The target is an OsmC family peroxiredoxin: MAKVVVRKSEAEGFYTGTAGDFKIEIERGEIRSPRSIDLVLLGLGSCTIATIAHYLRRKGLPADAVDVELAAHFDEKTGAYGDFSVRLHVVDSIPPETRKVIAGIAKTCRIHRTLESALRISTELAEPSAAPGAPSI

Our starting antibody Fv, numbered sequentially along each chain, is: VH: EVQLVESGGGLVQPGGSLRLSCAASGFTFRGYSIDWVRQAPGKGLEWVADVNPNKGETIYNQRFKGRFTLSVDRSKNTLYLQMNSLRAEDTAVYYCARTSLLQRAMDYWGQGTLVTVSS VL: DIQMTQSPSSLSASVGDRVTITCKASQDIMDELAWYQQKPGKAPKLLIYSADTLQTGVPSRFSGSGSGTDFTLTISSLQPEDFATYYCQQVLLQPWTFGQGTKVEIK

Modelled complex:
Amino acid sequence: MAKVVVRKSEAEGFYTGTAGDFKIEIERGEIRSPRSIDLVLLGLGSCTIATIAHYLRRKGLPADAVDVELAAHFDEKTGAYGDFSVRLHVVDSIPPETRKVIAGIAKTCRIHRTLESALRISTELAEPSAAPGAPSI
Amino acid sequence: EVQLVESGGGLVQPGGSLRLSCAASGFTFRGYSIDWVRQAPGKGLEWVADVNPNKGETIYNQRFKGRFTLSVDRSKNTLYLQMNSLRAEDTAVYYCARTSLLQRAMDYWGQGTLVTVSS
Amino acid sequence: DIQMTQSPSSLSASVGDRVTITCKASQDIMDELAWYQQKPGKAPKLLIYSADTLQTGVPSRFSGSGSGTDFTLTISSLQPEDFATYYCQQVLLQPWTFGQGTKVEIK
């Protein structure tokens, strides 16, 4: 189970996102911190590059041979982010047939498959006085 | 319930054309592609093409270059496979199948429609 | 294109036998493999996806294993209704490709 908590920070206008022992600072105005969409793209990008690196290690190839560039288009008509794009930058020493496989591998990462699926998001109110991150019972 | 119903198969002369339909119901297209797979009599399965109806993206097996075109009518929840310049080797049962993008597998298949290309 | 080769092309077995069908990919496809069952006159039916994950509603006597290039479908105790042709399919790279099929006949 993956779990994160976002709550007010001691710094005015900031929230702290916590995942285990790691923290990120999030500014309400999103000027001095990544935007929400940037965090989504970083999640997809980290999964994509890790999946490709795993494959390259299995093949005895440099695991750091690929950089991943991601973008998302905000559609004013729908009020939502539309098409996400993933661009793979592969070092020249990787053979052309392997580059085709790398493009296929990129699509198999768990976050890519999750984002293309029919997600269910449920929202509930916690019991009064429940601490953030406490298990629901 | 999920349904995929193929239609439009029949007998056609070599060099002729035929349009197959796949009527989809019982699910929403998000998270799926719709694929065409064919099976010649007594033979195995061969992938023809697919479409992601939400993206409108179509991908073809290069073996069918320029002869087959896949399209979607979202208002009817129906996919079409336009087949041109038909040859005897195109004789097959044509299935449409739903591919789960999460599972990466064809989790539901129609019953197929027979195309016979013969003089 | 990725070629998928199944073995054997056909086999005969008795009810209760353990049946093993193999599928070999022409290149590393990780676990991106599905297995299908096709009975005469019917469309294929999904059995296994991701090489080893059983589709909902499929009997537990079916199992899949393998990764990379070598994959196996096992029927632990063959039943009369398992008379069918079985296909593997790679789903790493388009065009998706199927093995040539393995026909299982019940003695």
């Amino acid at each position: 189970m993956a779990k994160v908590v976002v709550r007010k920070s001691e710094a005015e206008g900031f929230y702290t996102g916590t995942a285990g022992d790691f923290k990120i600072e999030i500014e309400r105005g999103e000027i001095r911190s990544p935007r929400s969409i940037d965090l989504v793209l970083l999640g997809l990008g980290s999964c994509t590059i890790a999946t490709i690196a795993h494959y390259l290690r299995r093949k005895g190839l440099p695991a750091d041979a690929v950089d991943v560039e991601l973008a998302a288009h905000f559609d004013e008509k729908t009020g939502a982010y539309g098409d996400f794009s993933v661009r793979l930058h592969v070092v020249d020493s990787i053979p052309p047939e392997t580059r085709k496989v790398i493009a296929g591998i990129a699509k198999t990462c768990r976050i890519h498959r999750t984002l293309e699926s029919a997600l269910r998001i449920s929202t509930e109110l916690a019991e009064p006085s429940a601490a953030p991150g406490a298990p629901s019972i | 319930e999920v349904q995929l119903v193929e239609s439009g198969g029949g007998l056609v002369q070599p060099g002729g054309s035929l349009r197959l339909s796949c009527a989809a119901s019982g699910f929403t297209f998000r998270g799926y592609s719709i694929d065409w797979v064919r099976q010649a009599p007594g033979k195995g399965l061969e992938w023809v093409a697919d479409v992601n109806p939400n993206k409108g993206e179509t991908i073809y097996n290069q073996r069918f270059k320029g002869r087959f075109t896949l399209s979607v009518d979202r208002s009817k929840n129906t996919l079409y496979l336009q087949m041109n310049s038909l040859r005897a080797e195109d004789t097959a049962v044509y299935y449409c199948a739903r591919t789960s993008l999460l599972q990466r597998a064809m989790d539901y298949w129609g019953q197929g429609t027979l195309v016979t290309v013969s003089s | 294109d990725i070629q998928m080769t199944q073995s054997p092309s056909s086999l005969s077995a008795s009810v209760g036998d353990r049946v093993t069908i193999t599928c070999k990919a022409s290149q590393d496809i990780m676990d991106e493999l599905a297995w299908y069952q096709q009975k005469p006159g019917k469309a294929p039916k999904l059995l296994i996806y991701s090489a080893d994950t059983l589709q909902t509603g499929v009997p537990s006597r079916f199992s899949g294993s393998g990764s990379g290039t070598d994959f196996t479908l096992t029927i632990s105790s063959l039943q009369p209704e398992d008379f069918a042709t079985y296909y593997c399919q790679q789903v790493l790279l388009q065009p998706w490709t199927f093995g040539q099929g393995t026909k299982v006949e019940i003695k």

Every structure and binding outcome here is predicted by a model rather than measured.

## Mutant 1

We begin with heavy Gly31Val and light Glu32Tyr. The predicted consequence: weakened binding. In the template, our best design so far, heavy Gly31 in CDR-H1 just grazes target Glu116 and Ser117. Light Glu32 in CDR-L1 rests against target Thr108 and forms a salt bridge with target Arg113. Tyrosine cannot supply that charge, but the mutant has no reliable placement, and either substitution could be responsible.

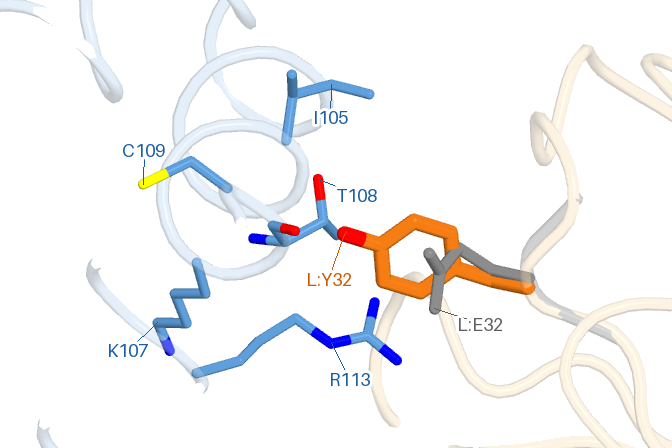
Light Glu32Tyr is overlaid on the template's pose near target Thr108 and Arg113, with the old side chain gray, the new one orange and target residues blue. Only one of the repeated predictions is pictured each time, with dashes for its possible hydrogen bonds; the text counts only contacts that most of the models share.

## Mutant 2

The heavy Gly31Ile mutant's affinity is estimated to be lower than the template's. Again the model cannot settle on a pose, but now only one position has changed. Perhaps glycine lies too close to the target to make room for a side chain, or the loop needs its flexibility.

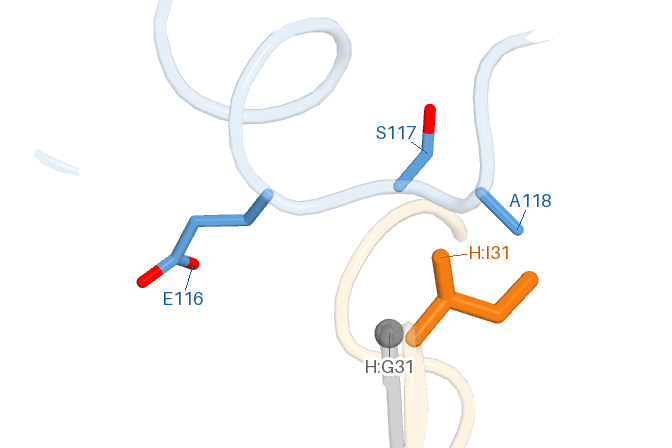
Heavy Gly31Ile is overlaid on the template's pose beside target Glu116, Ser117 and Ala118.

## Mutant 3

The bottom line on heavy Leu102Met: predicted binding is essentially unaffected. This CDR-H3 leucine lies against target Arg113 and Ser117, with its backbone hydrogen-bonded to that arginine. Methionine, similarly hydrophobic, keeps the packing without the hydrogen bond. We stay with leucine.

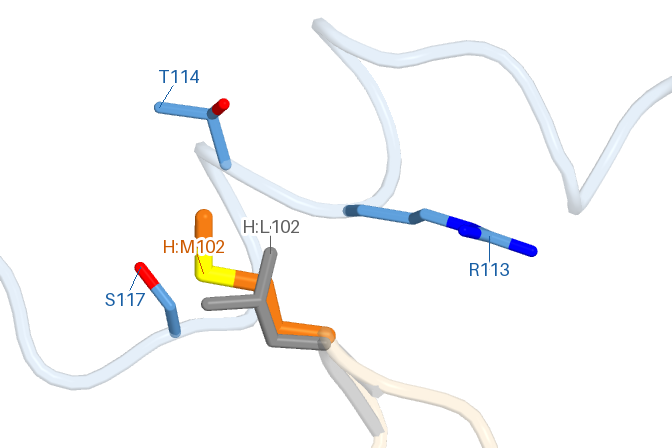
Heavy Leu102Met is shown with target Arg113, Thr114 and Ser117.

## Mutant 4

Next is heavy Gly31Glu, and the computed consequence is weaker binding. No dependable pose emerges. Repulsion from target Glu116 is conceivable, but uncharged isoleucine also does worse, so losing glycine's smallness or flexibility is the simpler inference.

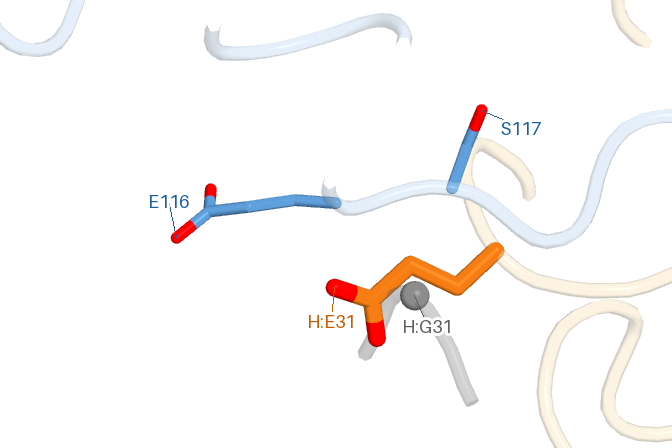
Heavy Gly31Glu appears beside target Glu116 and Ser117.

## Mutant 5

With light Glu32Phe and light Thr53Asn, estimated affinity falls below the template's. The mutant's position on the target is uncertain. Light Thr53, in CDR-L2, has no stable contact to lose, so suspicion falls on removing the charge that pairs with target Arg113, though neither substitution is tested alone.

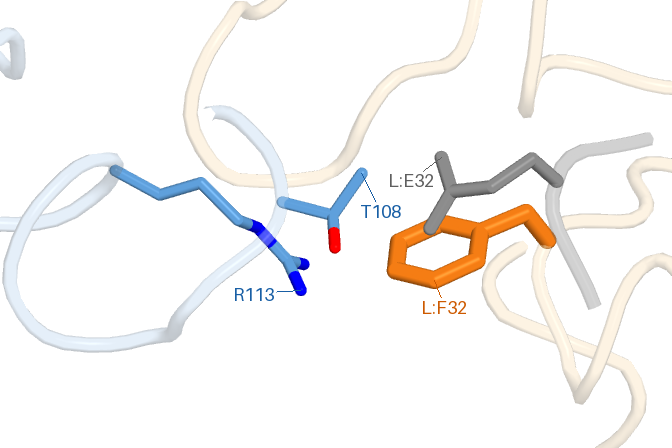
Light Glu32Phe is shown with target Thr108 and Arg113.

## Mutant 6

The bottom line on heavy Leu101Lys with light Leu92Val: greatly improved binding in the prediction. Heavy Leu101 only brushes target Arg113 and Glu116, whereas lysine settles against Glu116, bringing a complementary charge. In CDR-L3, the shorter valine keeps leucine's contact with target Ile105 and adds Gly104, perhaps letting that helix sit closer.

Elsewhere, light Ser67 and the backbone of light Asp28 gain hydrogen bonds to target Arg58 and Tyr55, respectively. Heavy Lys55 loses its salt bridge to target Glu116, and light Leu93 leaves target Val101. We cannot divide the credit, and both substitutions enter the template.

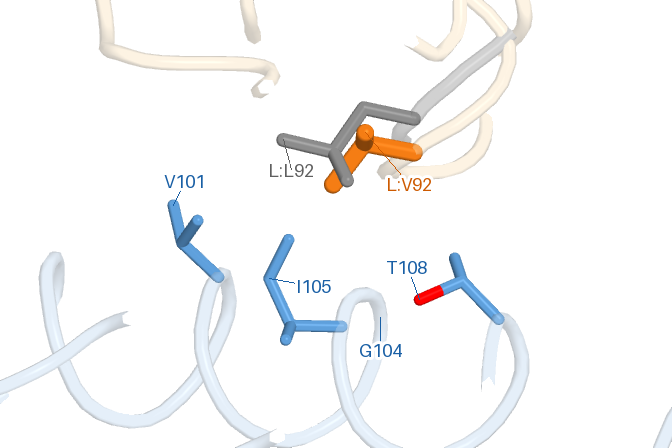
Light Leu92Val appears with target Val101, Gly104, Ile105 and Thr108.

## Mutant 7

Now take light Val92His. The expected consequence: greatly weakened binding. Valine fits against target Gly104 and Ile105, while the histidine mutant cannot be placed with confidence. A larger, polar ring probably suits this close, nonpolar patch poorly.

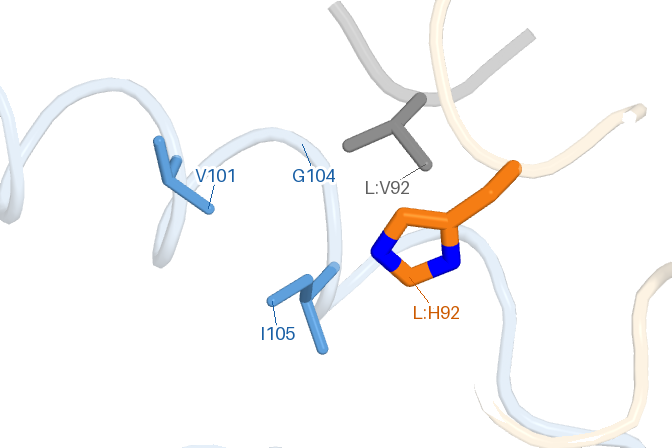
Light Val92His is shown beside target Val101, Gly104 and Ile105.

## Mutant 8

For heavy Thr58Ile with light Asp28Leu, affinity is estimated to be higher than the template's. Heavy position 58 makes no lasting contact before or after. Light Asp28 gives up its salt bridge to target Arg58 and its backbone hydrogen bond to target Tyr55, but leucine lies against target Tyr55, Arg58 and Lys59. Light Met30 also trades target Ile105 for His54.

Remember that arginine and lysine have long hydrocarbon stems, which can form a hydrophobic surface beside a tyrosine. That plausibly explains the gain, although leucine's effect is not isolated. We carry both substitutions forward.

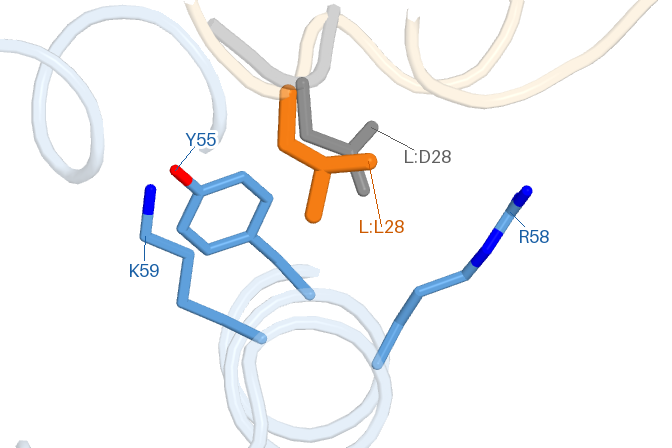
Light Asp28Leu appears with target Tyr55, Arg58 and Lys59.

## Mutant 9

The bottom line on light Leu28Trp: much poorer modelled binding. Tryptophan retains target Tyr55 and Arg58 but loses Lys59. Light Met30 shifts from target Arg58 to Ile105, and light Ser67 loses its hydrogen bond to that arginine. The bulky ring seems to unsettle its neighbours.

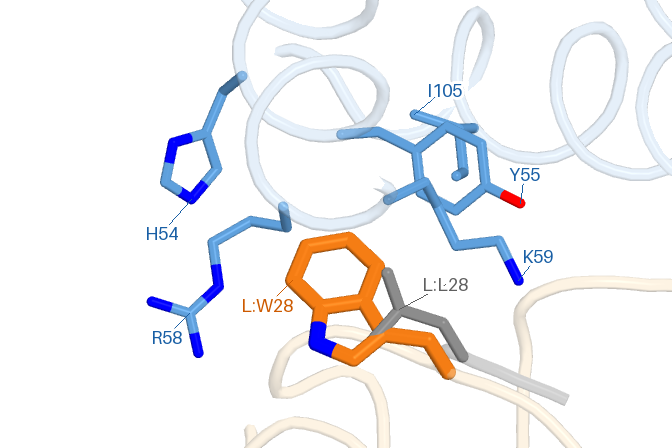
Light Leu28Trp is shown among target His54, Tyr55, Arg58, Lys59 and Ile105.

## Mutant 10

Pair heavy Gly31Gln with light Leu28Val, and the predicted consequence is weakened binding. Glutamine rests against target Ala118, but valine, apparently too short, reaches only target Tyr55 of leucine's three partners. A salt bridge that the template now has between heavy Lys101 and target Glu116 also disappears. Either substitution may contribute.

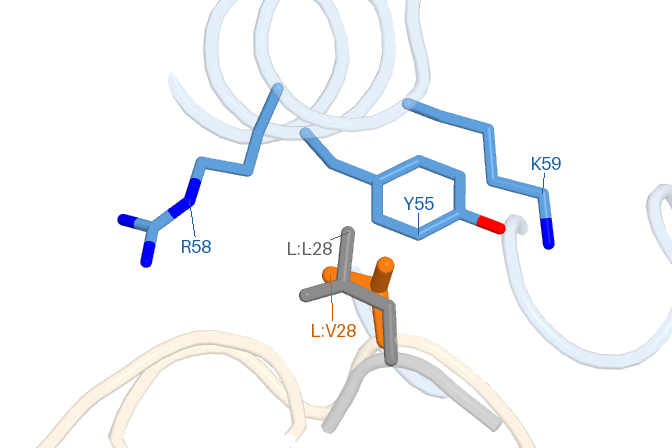
Light Leu28Val appears beside target Tyr55, Arg58 and Lys59.

## Mutant 11

The heavy Arg30Ile mutant's estimated affinity is close to the template's. Arginine hydrogen-bonds to the backbone of target Ser117 and leans on Ala118. Isoleucine keeps only the latter contact, suggesting that the hydrogen bond adds little. The template keeps arginine.

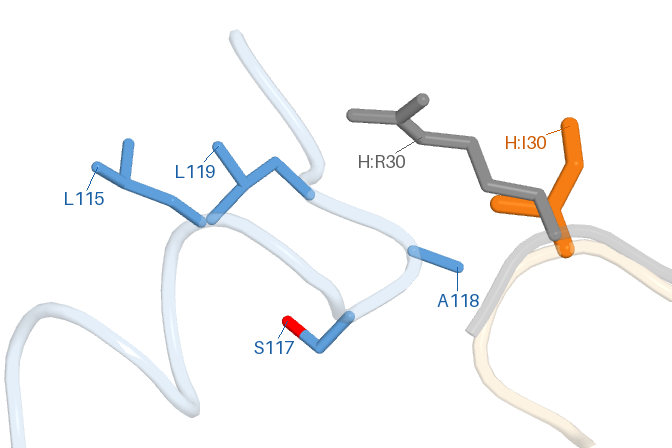
Heavy Arg30Ile is shown near target Ser117 and Ala118.

## Mutant 12

The bottom line on heavy Lys55Leu with light Leu28Phe: far poorer predicted binding. In CDR-H2, heavy Lys55 now forms a salt bridge with target Asp83, and leucine offers no steady contact in its place. Phenylalanine still meets target Tyr55, Arg58 and Lys59. However, heavy Lys101 loses its salt bridge, heavy Arg104 leaves target Thr108, and light Met30 leaves target Arg58. Lost charge and added bulk may both matter.

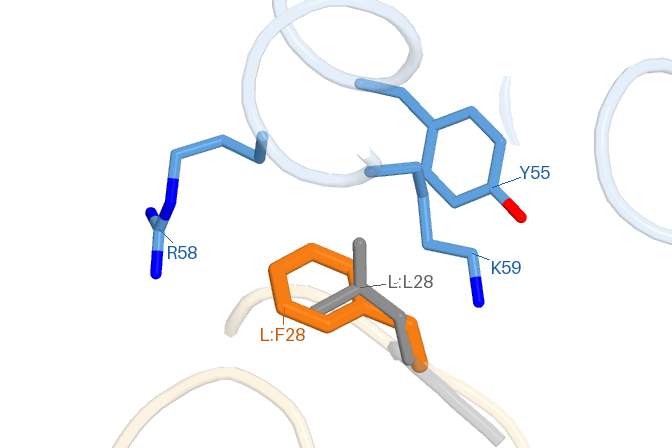
Light Leu28Phe appears with target Tyr55, Arg58 and Lys59.

## Mutant 13

Here we combine heavy Arg30Ser and heavy Gly31Leu. The computed consequence: weaker binding. Serine scarcely reaches the target, giving up arginine's hydrogen bond and packing, while leucine meets target Ala118. Light Gln27 and Leu28 gain contacts, but heavy Lys101's salt bridge and heavy Arg104's contact with target Thr108 go. The result fits a preference for heavy Gly31, without clearing serine.

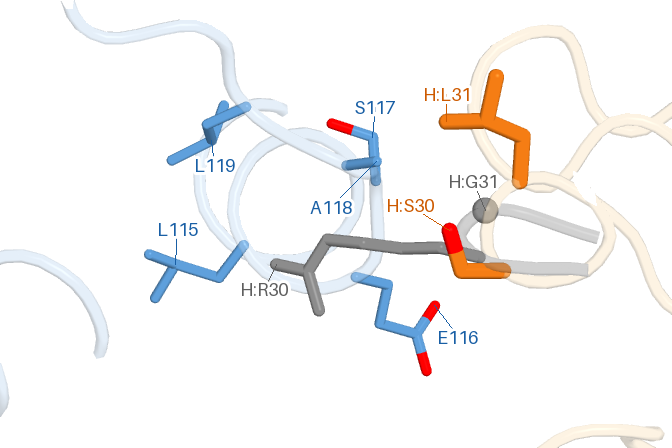
Heavy Arg30Ser and Gly31Leu are shown along target Leu115 through Leu119.

## Mutant 14

The light Ser50Asp mutant's affinity is estimated to exceed the template's. This CDR-L2 serine hardly reaches target Arg113, whereas aspartate forms a salt bridge with it, joining light Glu32. A second acid may also offset the positive charge of nearby heavy Arg104. The gain comes despite losing heavy Lys101's salt bridge, so that bridge appears dispensable. Aspartate joins the template.

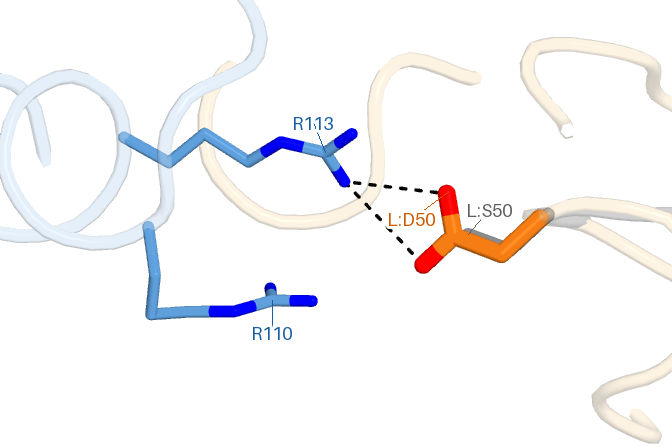
Light Ser50Asp appears beside target Arg110 and Arg113.

## Mutant 15

The bottom line on heavy Arg30Ser with light Leu28Phe: poorer expected binding. Serine loosens the contact with target Ala118. Phenylalanine keeps leucine's three partners, while light Gln27 and Met30 pick up target Val101 and Ile105, respectively. These contacts do not clearly explain the decline.

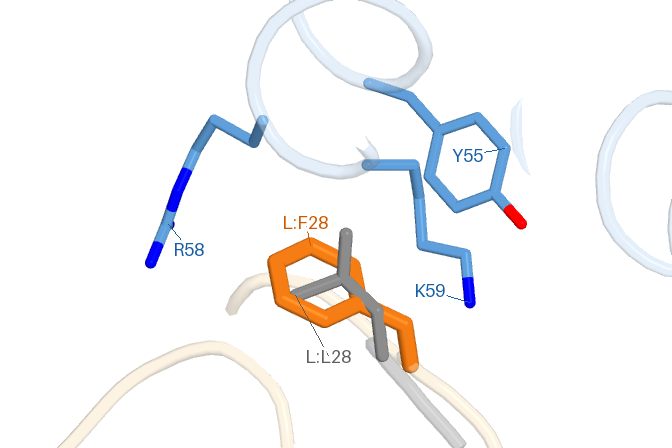
Light Leu28Phe is shown against target Tyr55, Arg58 and Lys59.

## Mutant 16

For heavy Gly31Tyr with light Met30Ile, the predicted consequence is sharply weakened binding. Tyrosine presses against target Ser117 and Ala118, which glycine only skims. Isoleucine keeps target His54 and Tyr55 but lacks methionine's reach to Arg58. Crowding at one site, lost packing at the other, or both could be responsible.

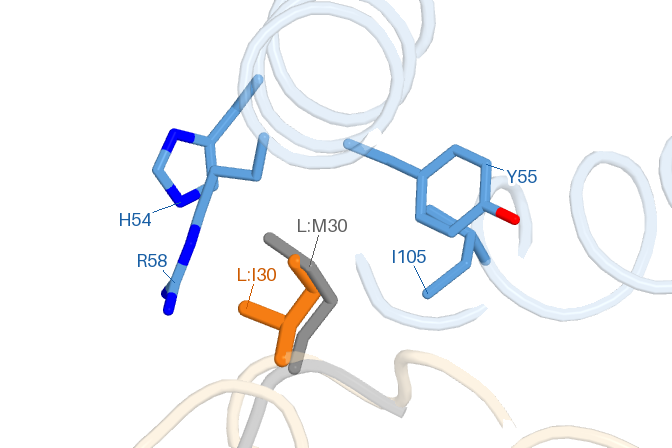
Light Met30Ile appears with target His54, Tyr55, Arg58 and Ile105.

## What the target wants

Our best design is mutant 14, carrying heavy Thr58Ile and Leu101Lys with light Asp28Leu, Ser50Asp and Leu92Val. It is predicted to bind far better than the start, with moderate confidence in the modelled interface.

Its sequence is: VH: EVQLVESGGGLVQPGGSLRLSCAASGFTFRGYSIDWVRQAPGKGLEWVADVNPNKGEIIYNQRFKGRFTLSVDRSKNTLYLQMNSLRAEDTAVYYCARTSKLQRAMDYWGQGTLVTVSS VL: DIQMTQSPSSLSASVGDRVTITCKASQLIMDELAWYQQKPGKAPKLLIYDADTLQTGVPSRFSGSGSGTDFTLTISSLQPEDFATYYCQQVVLQPWTFGQGTKVEIK

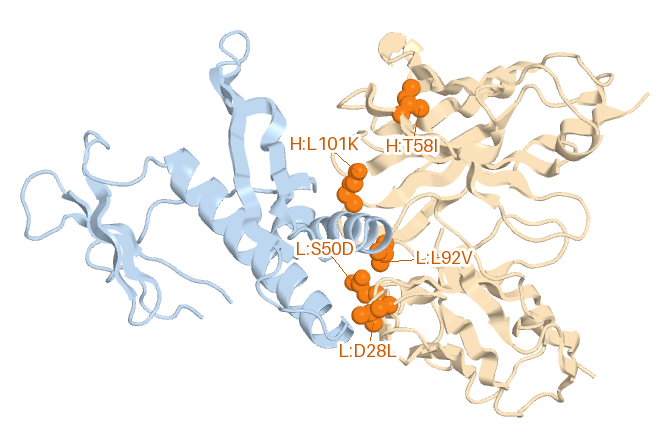
The whole final complex shows the target in pale blue and the binder in pale orange, with substituted side chains as orange spheres.

The predictions favor acids at light positions 32 and 50 around target Arg113, with heavy Leu102 and Arg104 packed alongside; methionine serves about equally at heavy 102. Along the target's helices, they favor well-sized hydrophobic side chains: light Leu28 across target Tyr55, Arg58 and Lys59, light Met30 beside it, and compact light Val92 against target Gly104 and Ile105. Heavy Lys101 appears to suit target Glu116, though its support, like that for light Met30 and Glu32, comes from paired substitutions.

They also favor keeping heavy Gly31 and, less certainly, heavy Lys55, while heavy position 30 accepts arginine or isoleucine. They argue against aromatic rings at light positions 28 and 32, and against histidine at light 92. On this modelled surface, matching charge and size serves better than adding bulk.